# Side-chain swaps in a minibinder for an ECF sigma factor

The target was an ECF-subfamily RNA polymerase sigma-70 factor from Parapedobacter, possibly a single domain of it.

Target sequence: MQRNATLNDQMLMERLRKGDEVAFATLYDRYWPILFRQARRLLQDEDEIRDVLQDTFATLWEKAYTIEPTISLSAYLHALVRNRILNMFLRSKVKDKYLASLAHFSDQVEASADFAIREKQMAQRIEEEVNQLPEKMREVFELSRKDSLSYNEIAGKLHISQNTVKKQISNAIRQLRLKLGIF

Starting binder, 73 residues in three helices: DRRRRLLEQLQILFRIAQRYEERYGDDEEFKEQLNALFDEMVELARSIDDSEDAVEDFKDMQNQFAFLIITYR

Co-folded model of the target and the binder:
């Protein structure tokens, strides 16, 4: 395995799970300026930005053992920053005790169920539109999505280039977006 | 307060999207599309007091997310 900043995240996280403070400091130095720029897009007060970042890294330190090895550390840290900023905006408009209430947990379950229904409805609409795609495009899309073949495997199976497979998938998705009004 | 309820529902949808990012964030195409959705969520939260279409925007956001997770692999 080659050494570079992105690949070393996995190695540093393994060390961090064991309490390695040097690994933590390395990750802190690597991500702090990146996350600062992310937060700066939304917050003008640098003290607020520093608080968000401090809380983000405190969470990383405390929760490192719960992070699945397959999760991108970059994605995890960006998500923590976005979540804290979103919560800051929401708290400025809603009292903190309402956010912590048991009614808040009940609303969380209701919203999750609503999305599950919407996802099922979307899946049915997509299946209907896939059946109307041009034959070659539909064939490529179904091999990728229903049979879980990689683009390389599809290319070999159908005797076409990987670039053709990519183009057919892209075209299929574009046509589905147009027909379903997803922009 | 309908506005407060919408903000809470947006927060919950955001948490659902986070779980997908945690599971599939290593796929760069998926990550890019999901990040665009996150940006829309933050913008809706920021601008909700000025938007007459906030409920419809949230509904569109749910549909975009559903489409993304069904079609992208």
């Amino acid at each position: 395995m080659q050494r570079n900043a992105t690949l070393n995240d996995q190695m540093l996280m393994e060390r961090l799970r064991k309490g390695d403070e040097v690994a933590f400091a390395t990750l802190y130095d690597r991500y702090w300026p990146i996350l600062f720029r992310q937060a700066r897009r939304l917050l003008q007060d640098e003290d607020e930005i520093r608080d968000v970042l401090q809380d983000t890294f405190a969470t990383l330190w405390e929760k490192a053992y719960t992070i699945e090895p397959t999760i991108s550390l970059s994605a995890y840290l960006h998500a923590l920053v976005r979540n804290r900023i979103l919560n800051m905006f929401l708290r400025s408009k809603v009292k903190d005790k309402y956010l912590a209430s048991l009614a808040h947990f009940s609303d969380q379950v209701e919203a999750s169920a609503d999305f599950a229904i919407r996802e099922k409805q979307m899946a049915q609409r997509i299946e209907e539109e896939v059946n109307q795609l041009p034959e070659k495009m539909r064939e490529v899309f179904e091999l990728s999505r229903k049979d879980s073949l990689s683009y390389n495997e599809i290319a070999g199976k159908l005797h076409i280039s990987q670039n053709t497979v990519k183009k057919q998938i892209s075209n299929a998705i574009r046509q589905l977006r147009l027909k379903l009004g997803i922009f | 307060d309908r506005r407060r309820r919408l903000l809470e529902q947006l927060q919950i949808l955001f948490r659902i999207a986070q779980r997908y990012e945690e599971r599939y964030g290593d796929d760069e195409e998926f990550k890019e599309q999901l990040n665009a959705l996150f940006d829309e969520m933050v913008e809706l939260a920021r601008s909700i007091d000025d938007s007459e279409d906030a409920v419809e925007d949230f509904k569109d956001m749910q549909n975009q997310f559903a489409f993304l997770i069904i079609t992208y692999r």

At the outset, binder helix 3 lay along a largely hydrophobic target surface that included Phe115, Met122 and Ile126. Helices 1 and 2 met another patch, around target Arg82, Leu86, Phe89 and Leu90. All structures and binding effects here were computed, and only experiments could confirm them. Each design was made from the best one so far, called the template.

## 1. N63D

For N63D, tighter binding was computed. In binder helix 3, Asn63 had rested against target Met122. Aspartate, similar in size but negatively charged, kept that contact and added a salt bridge to target Arg118, the likely source of the gain. This design became the template.

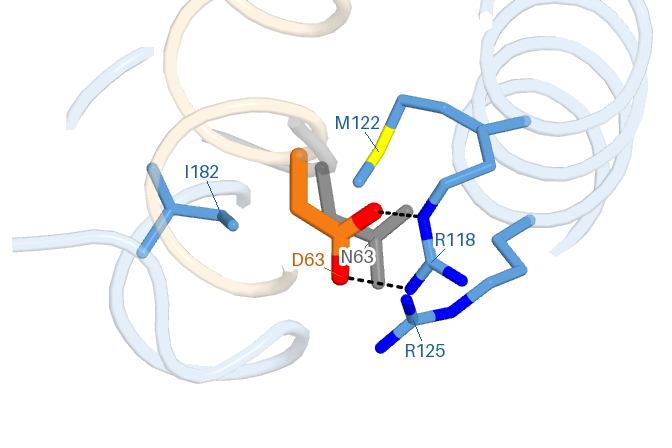
N63D near target Arg118 and Met122, with the old side chain gray, the new one orange and target residues blue. Here and below, any dashes link polar atoms that lie close in one sampled model; the discussion ignores those that don't recur across predictions.

## 2. R73Y

Against the template, R73Y was predicted to be strongly negative for binding. The binder's terminal Arg73 had only grazed target Ser144 and Arg145, too little contact to explain the loss. The variant could not be placed reliably and was dropped.

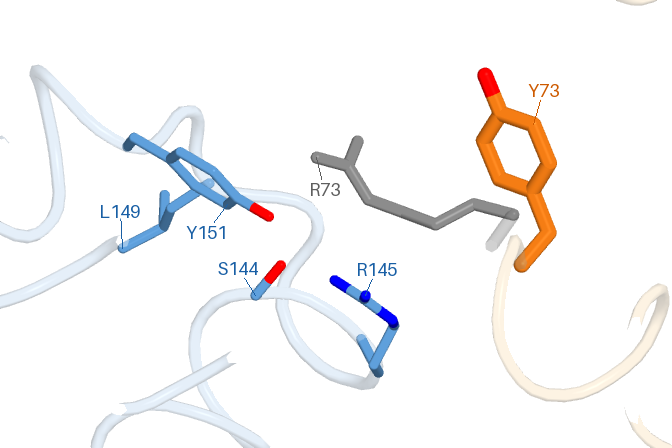
R73Y, overlaid on the template pose, near target Ser144 and Arg145.

## 3. E8L, I48L and F67L

With E8L, I48L and F67L, predicted affinity fell far below the template's. Binder Glu8 had lacked a steady partner, Ile48 had touched target Lys93, and Phe67 had nestled among target residues including Met122, Ile126, Leu176 and Leu180. No dependable pose emerged, and this design alone could not apportion the loss.

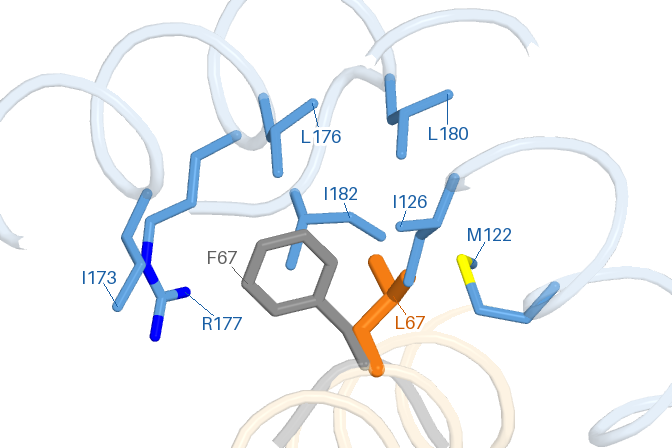
F67L, overlaid on the template pose, among target Met122, Ile126, Leu176 and Leu180.

## 4. A66M

The modelled interaction suffered with A66M. In binder helix 3, Ala66 had fitted against target Phe115, Glu119 and Met122. Methionine met Phe115 and Arg118 instead, and neighbouring binder Phe67 lost touch with Met122. The longer side chain probably crowded a close-fitting spot.

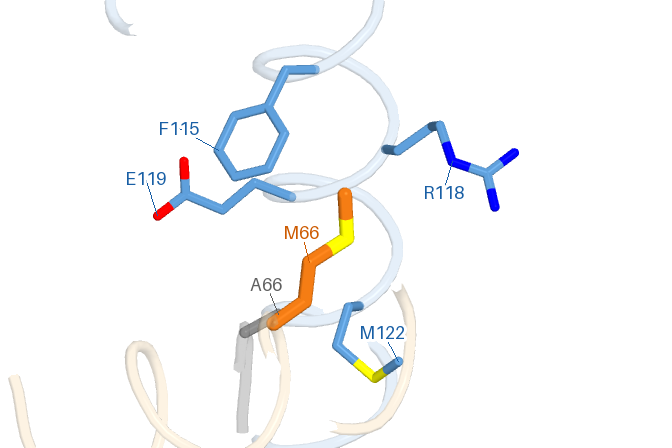
A66M beside target Phe115, Arg118, Glu119 and Met122.

## 5. I48A, S51D and Q64A

Much weaker binding was computed for I48A, S51D and Q64A. Binder position 48 lost its contact with target Lys93, loop position 51 still had no steady partner, and position 64 still only brushed target Ile182. The binder also shifted, losing contacts with target Arg82 and Leu90. That movement may have mattered, but could not be traced to one swap.

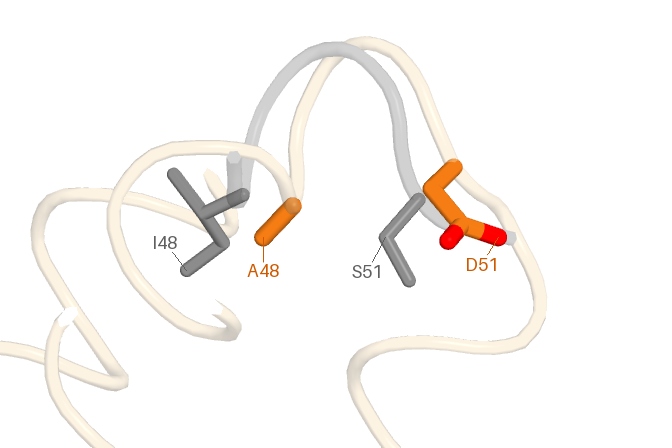
I48A and S51D, with the old binder overlaid on the new pose and no target residue near enough to draw.

## 6. F67V

Relative to the template, F67V was computed to be strongly unfavorable for binding. The variant had no trustworthy pose. Valine was probably too short to fill the hydrophobic pocket that binder Phe67 had occupied between target Ile126, Leu176 and Leu180.

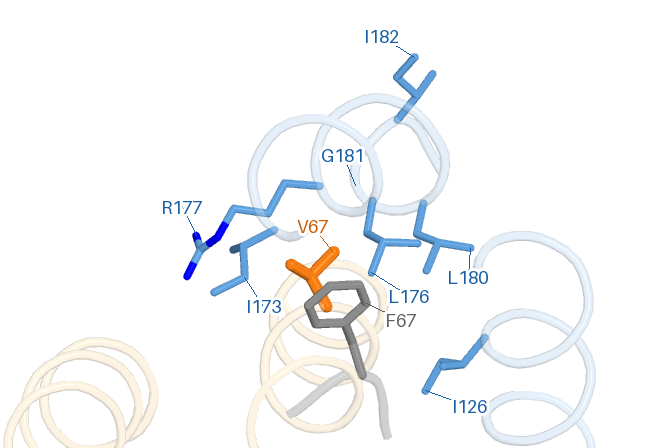
F67V among target Ile126, Ile173, Leu176 and Leu180.

## 7. Q62W

Q62W sharply decreased predicted affinity. In binder helix 3, Gln62 had hydrogen-bonded to target Asp114 while lying against Phe115 and Arg118. The variant could not be positioned with confidence, perhaps because a bulky, rigid indole could not reproduce the fit of a slender amide.

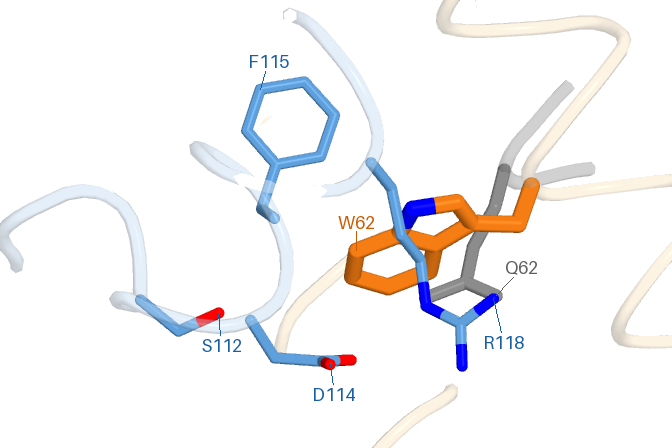
Q62W beside target Asp114, Phe115 and Arg118.

## 8. F67L

The predicted interaction suffered greatly with F67L alone, and no reliable pose was found. Leucine, like valine, was hydrophobic but smaller than phenylalanine, suggesting that the target pocket needed the ring's size or flat shape. This swap was enough to account for design 3, leaving the effects of E8L and I48L unknown.

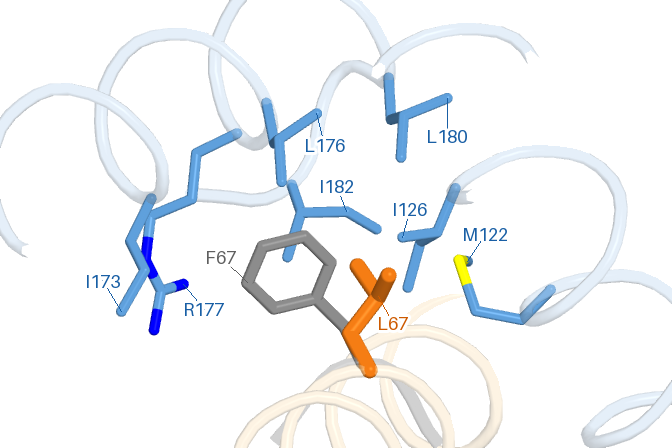
F67L, overlaid on the template pose, near target Met122, Ile173, Arg177 and Ile182.

## 9. D63F

For D63F, far weaker binding was computed. The swap removed the charge that had paired binder Asp63 with target Arg118 and added a large ring. Either change might have been responsible, and the pose was too uncertain to distinguish them.

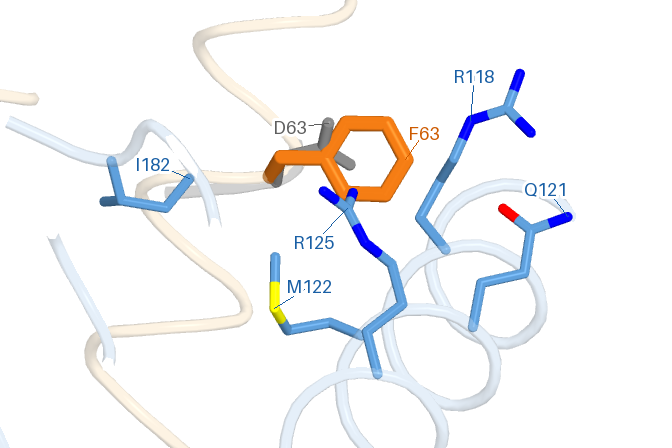
D63F near target Arg118, Gln121 and Met122.

## 10. R5M

Against the template, R5M was essentially flat for predicted binding. In binder helix 1, Arg5 had made no lasting target contact, and methionine only skimmed target Asp107, so the position appeared peripheral. The template still carried N63D alone.

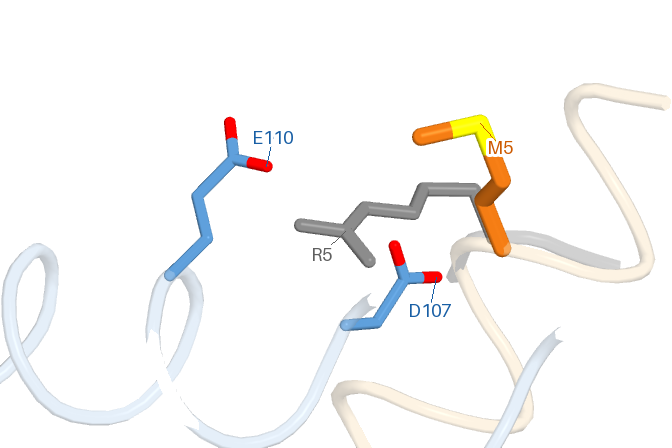
R5M near target Asp107 and Glu110.

## 11. R4E, K59E and T71I

Together, R4E, K59E and T71I increased predicted affinity. Binder Glu4 reached target Val94 and Lys95, where arginine had held no steady contact. Binder Glu59 replaced a positive charge beside target Arg118 with a salt bridge. Binder Ile71 kept threonine's backbone hydrogen bond to target Arg145 and added nonpolar packing against Ile126, Phe141 and Ile173. Each change was chemically plausible as a contributor, but none was tested alone. All three entered the template.

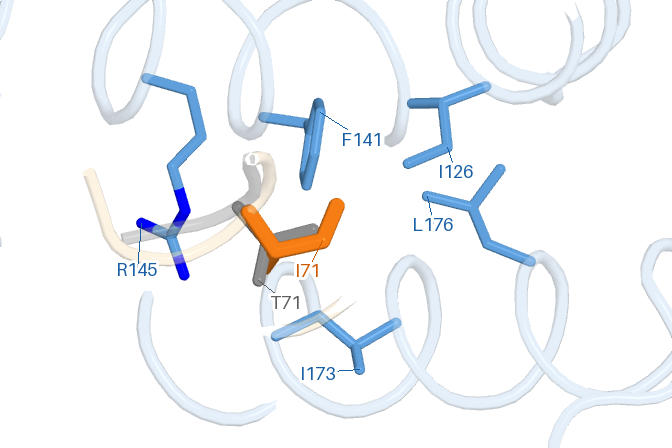
T71I among target Ile126, Phe141, Arg145 and Ile173.

## 12. Q18E, E22Q and F38V

The modelled interaction suffered badly with Q18E, E22Q and F38V. Binder position 18 lost its hydrogen bond to target Asn83, while position 22 stayed without a regular partner. Target Arg82 lost its packing with binder positions 38 and 14, and its salt bridge to binder Glu21. Disruption of this cluster probably explained the result, although no swap was isolated.

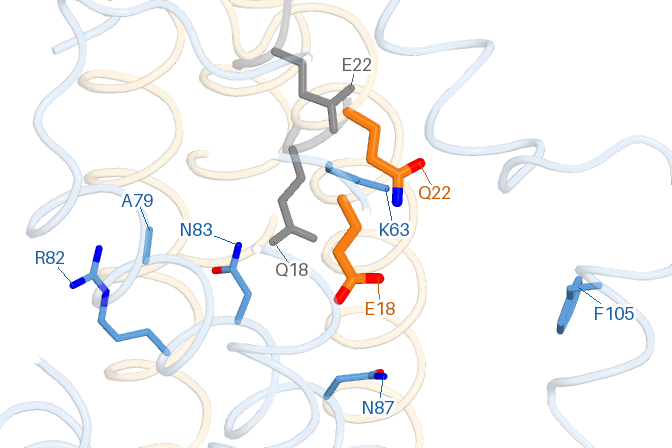
Q18E and E22Q near target Ala79, Arg82, Asn83 and Asn87.

## 13. D49S

Weaker binding was computed for D49S. In binder helix 2, Asp49 had formed a salt bridge with target Lys93, whereas the short, neutral serine found no stable contact. Packing also changed elsewhere, but the lost charge pair was the simplest explanation.

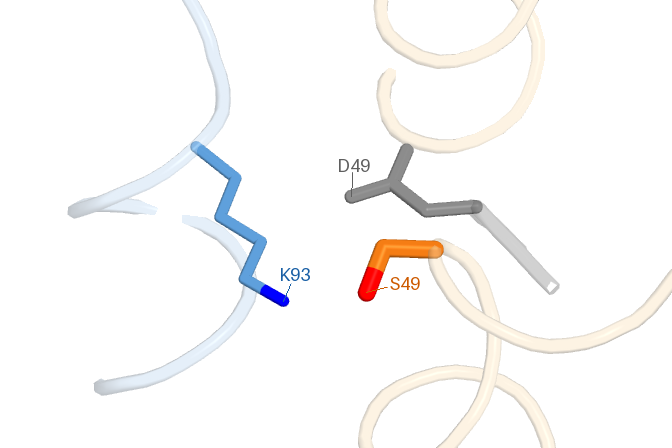
D49S beside target Lys93.

## 14. Q11A

Compared with the template, Q11A was positive for predicted binding. In binder helix 1, Gln11 had leaned on target Leu90 and Leu102. Alanine met target Tyr98 instead, as did binder Ile12, and binder Glu8 gained contact with target Val94. The small side chain may have let the helix settle against this stretch. Q11A joined the template.

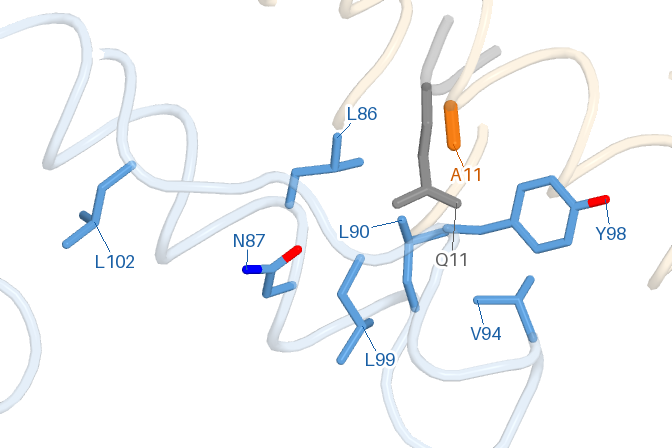
Q11A among target Leu90, Val94, Tyr98 and Leu102.

## 15. E8R

E8R lowered predicted affinity relative to the new template. Binder Glu8 had lain against target Val94 and Tyr98, but arginine contacted Leu99 and Phe105. Binder Ala11 and Ile12 also lost Tyr98, suggesting that the longer, oppositely charged side chain disturbed the local fit.

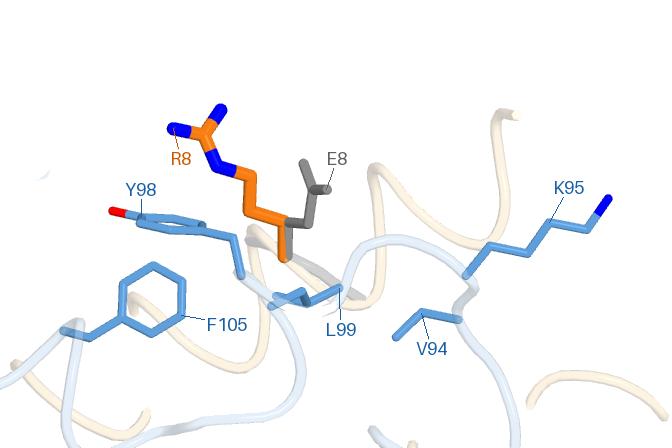
E8R near target Val94, Tyr98, Leu99 and Phe105.

## 16. Q33E, V42L and I69V

The computed interaction suffered with Q33E, V42L and I69V. Binder Glu33 turned a hydrogen bond with target Arg177 into a salt bridge. At binder position 42, leucine gained target Arg82 and Ile85 but lost Phe89, and the shorter binder Val69 no longer reached target Phe115. Binder Gln62 also lost its hydrogen bond to target Asp114. The losses apparently outweighed the gains, though each swap's share was unresolved.

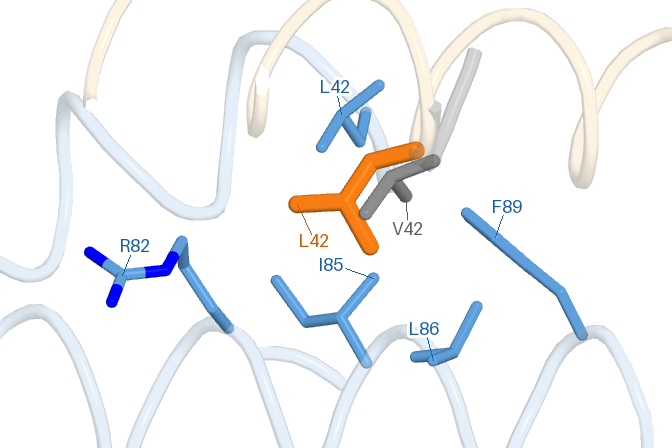
Binder V42L among target Leu42, Arg82, Ile85, Leu86 and Phe89.

## 17. R3L

For R3L, weaker binding was computed. Binder Arg3 had no persistent target contact, and leucine only grazed target Lys93. The cost was possibly indirect, since further along helix 1, binder Glu8 and Ala11 both parted from target Tyr98.

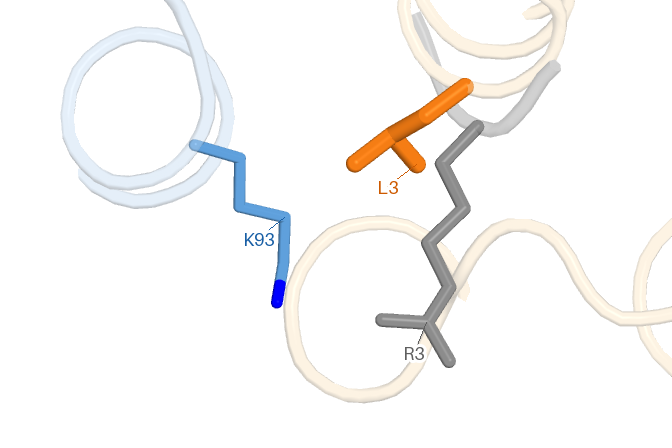
R3L near target Lys93.

## 18. E8D

Against the template, E8D was negative for predicted binding. Aspartate kept the charge but, one methylene shorter, only brushed target Lys93 and Val94. Binder positions 8 and 11 lost target Tyr98, and binder Leu7 lost target Leu90 and Val94. Taken with E8R, this suggested that glutamate's length mattered and negative charge alone was insufficient.

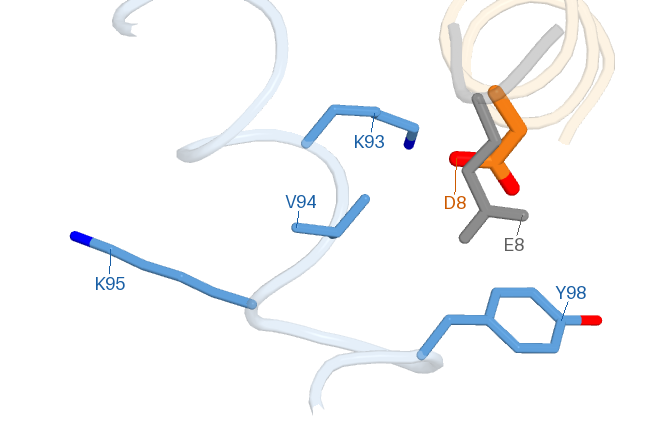
E8D near target Lys93, Val94 and Tyr98.

## What the target wanted from a binder

Design 14 was the best overall. It carried R4E, Q11A, K59E, N63D and T71I, had a confidently modelled interface, and was predicted to bind far better than the starting design.

Final binder: DRRERLLEQLAILFRIAQRYEERYGDDEEFKEQLNALFDEMVELARSIDDSEDAVEDFEDMQDQFAFLIIIYR

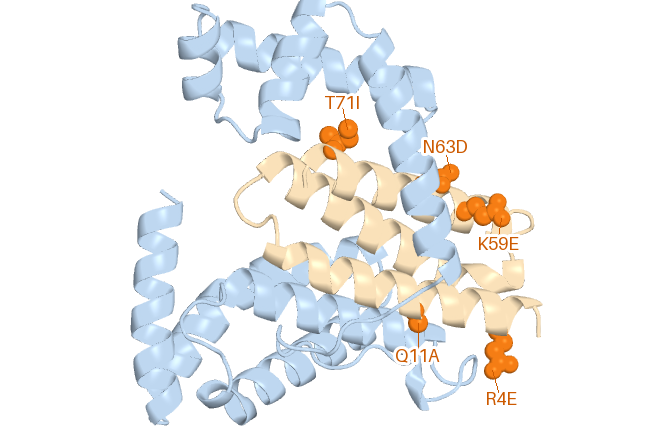
The final complex, with the target pale blue, the binder pale orange and side chains changed from the start as orange spheres.

On binder helix 3, the predictions favored a closely fitted hydrophobic face: aromatic Phe67 in the pocket around target Ile126 and Leu176, small Ala66 against target Phe115 and Met122, and isoleucines at positions 69 to 71. Beside this face, they favored slender, polar Gln62 at target Asp114 and acidic side chains at target Arg118. The evidence for binder Asp63 came from single swaps, whereas Glu59 and Ile71 were supported only as part of a group.

On binder helices 1 and 2, the predictions favored Glu8 and small Ala11 against target Tyr98, acidic Asp49 opposite target Lys93, and an intact cluster of binder Phe14, Gln18, Glu21 and Phe38 around target Arg82 and Asn83. They argued against shrinking binder Phe67, adding bulk at positions 62, 63 or 66, and swaps that cost helix 1 its contact with target Tyr98, even when made at a position with no steady contact of its own.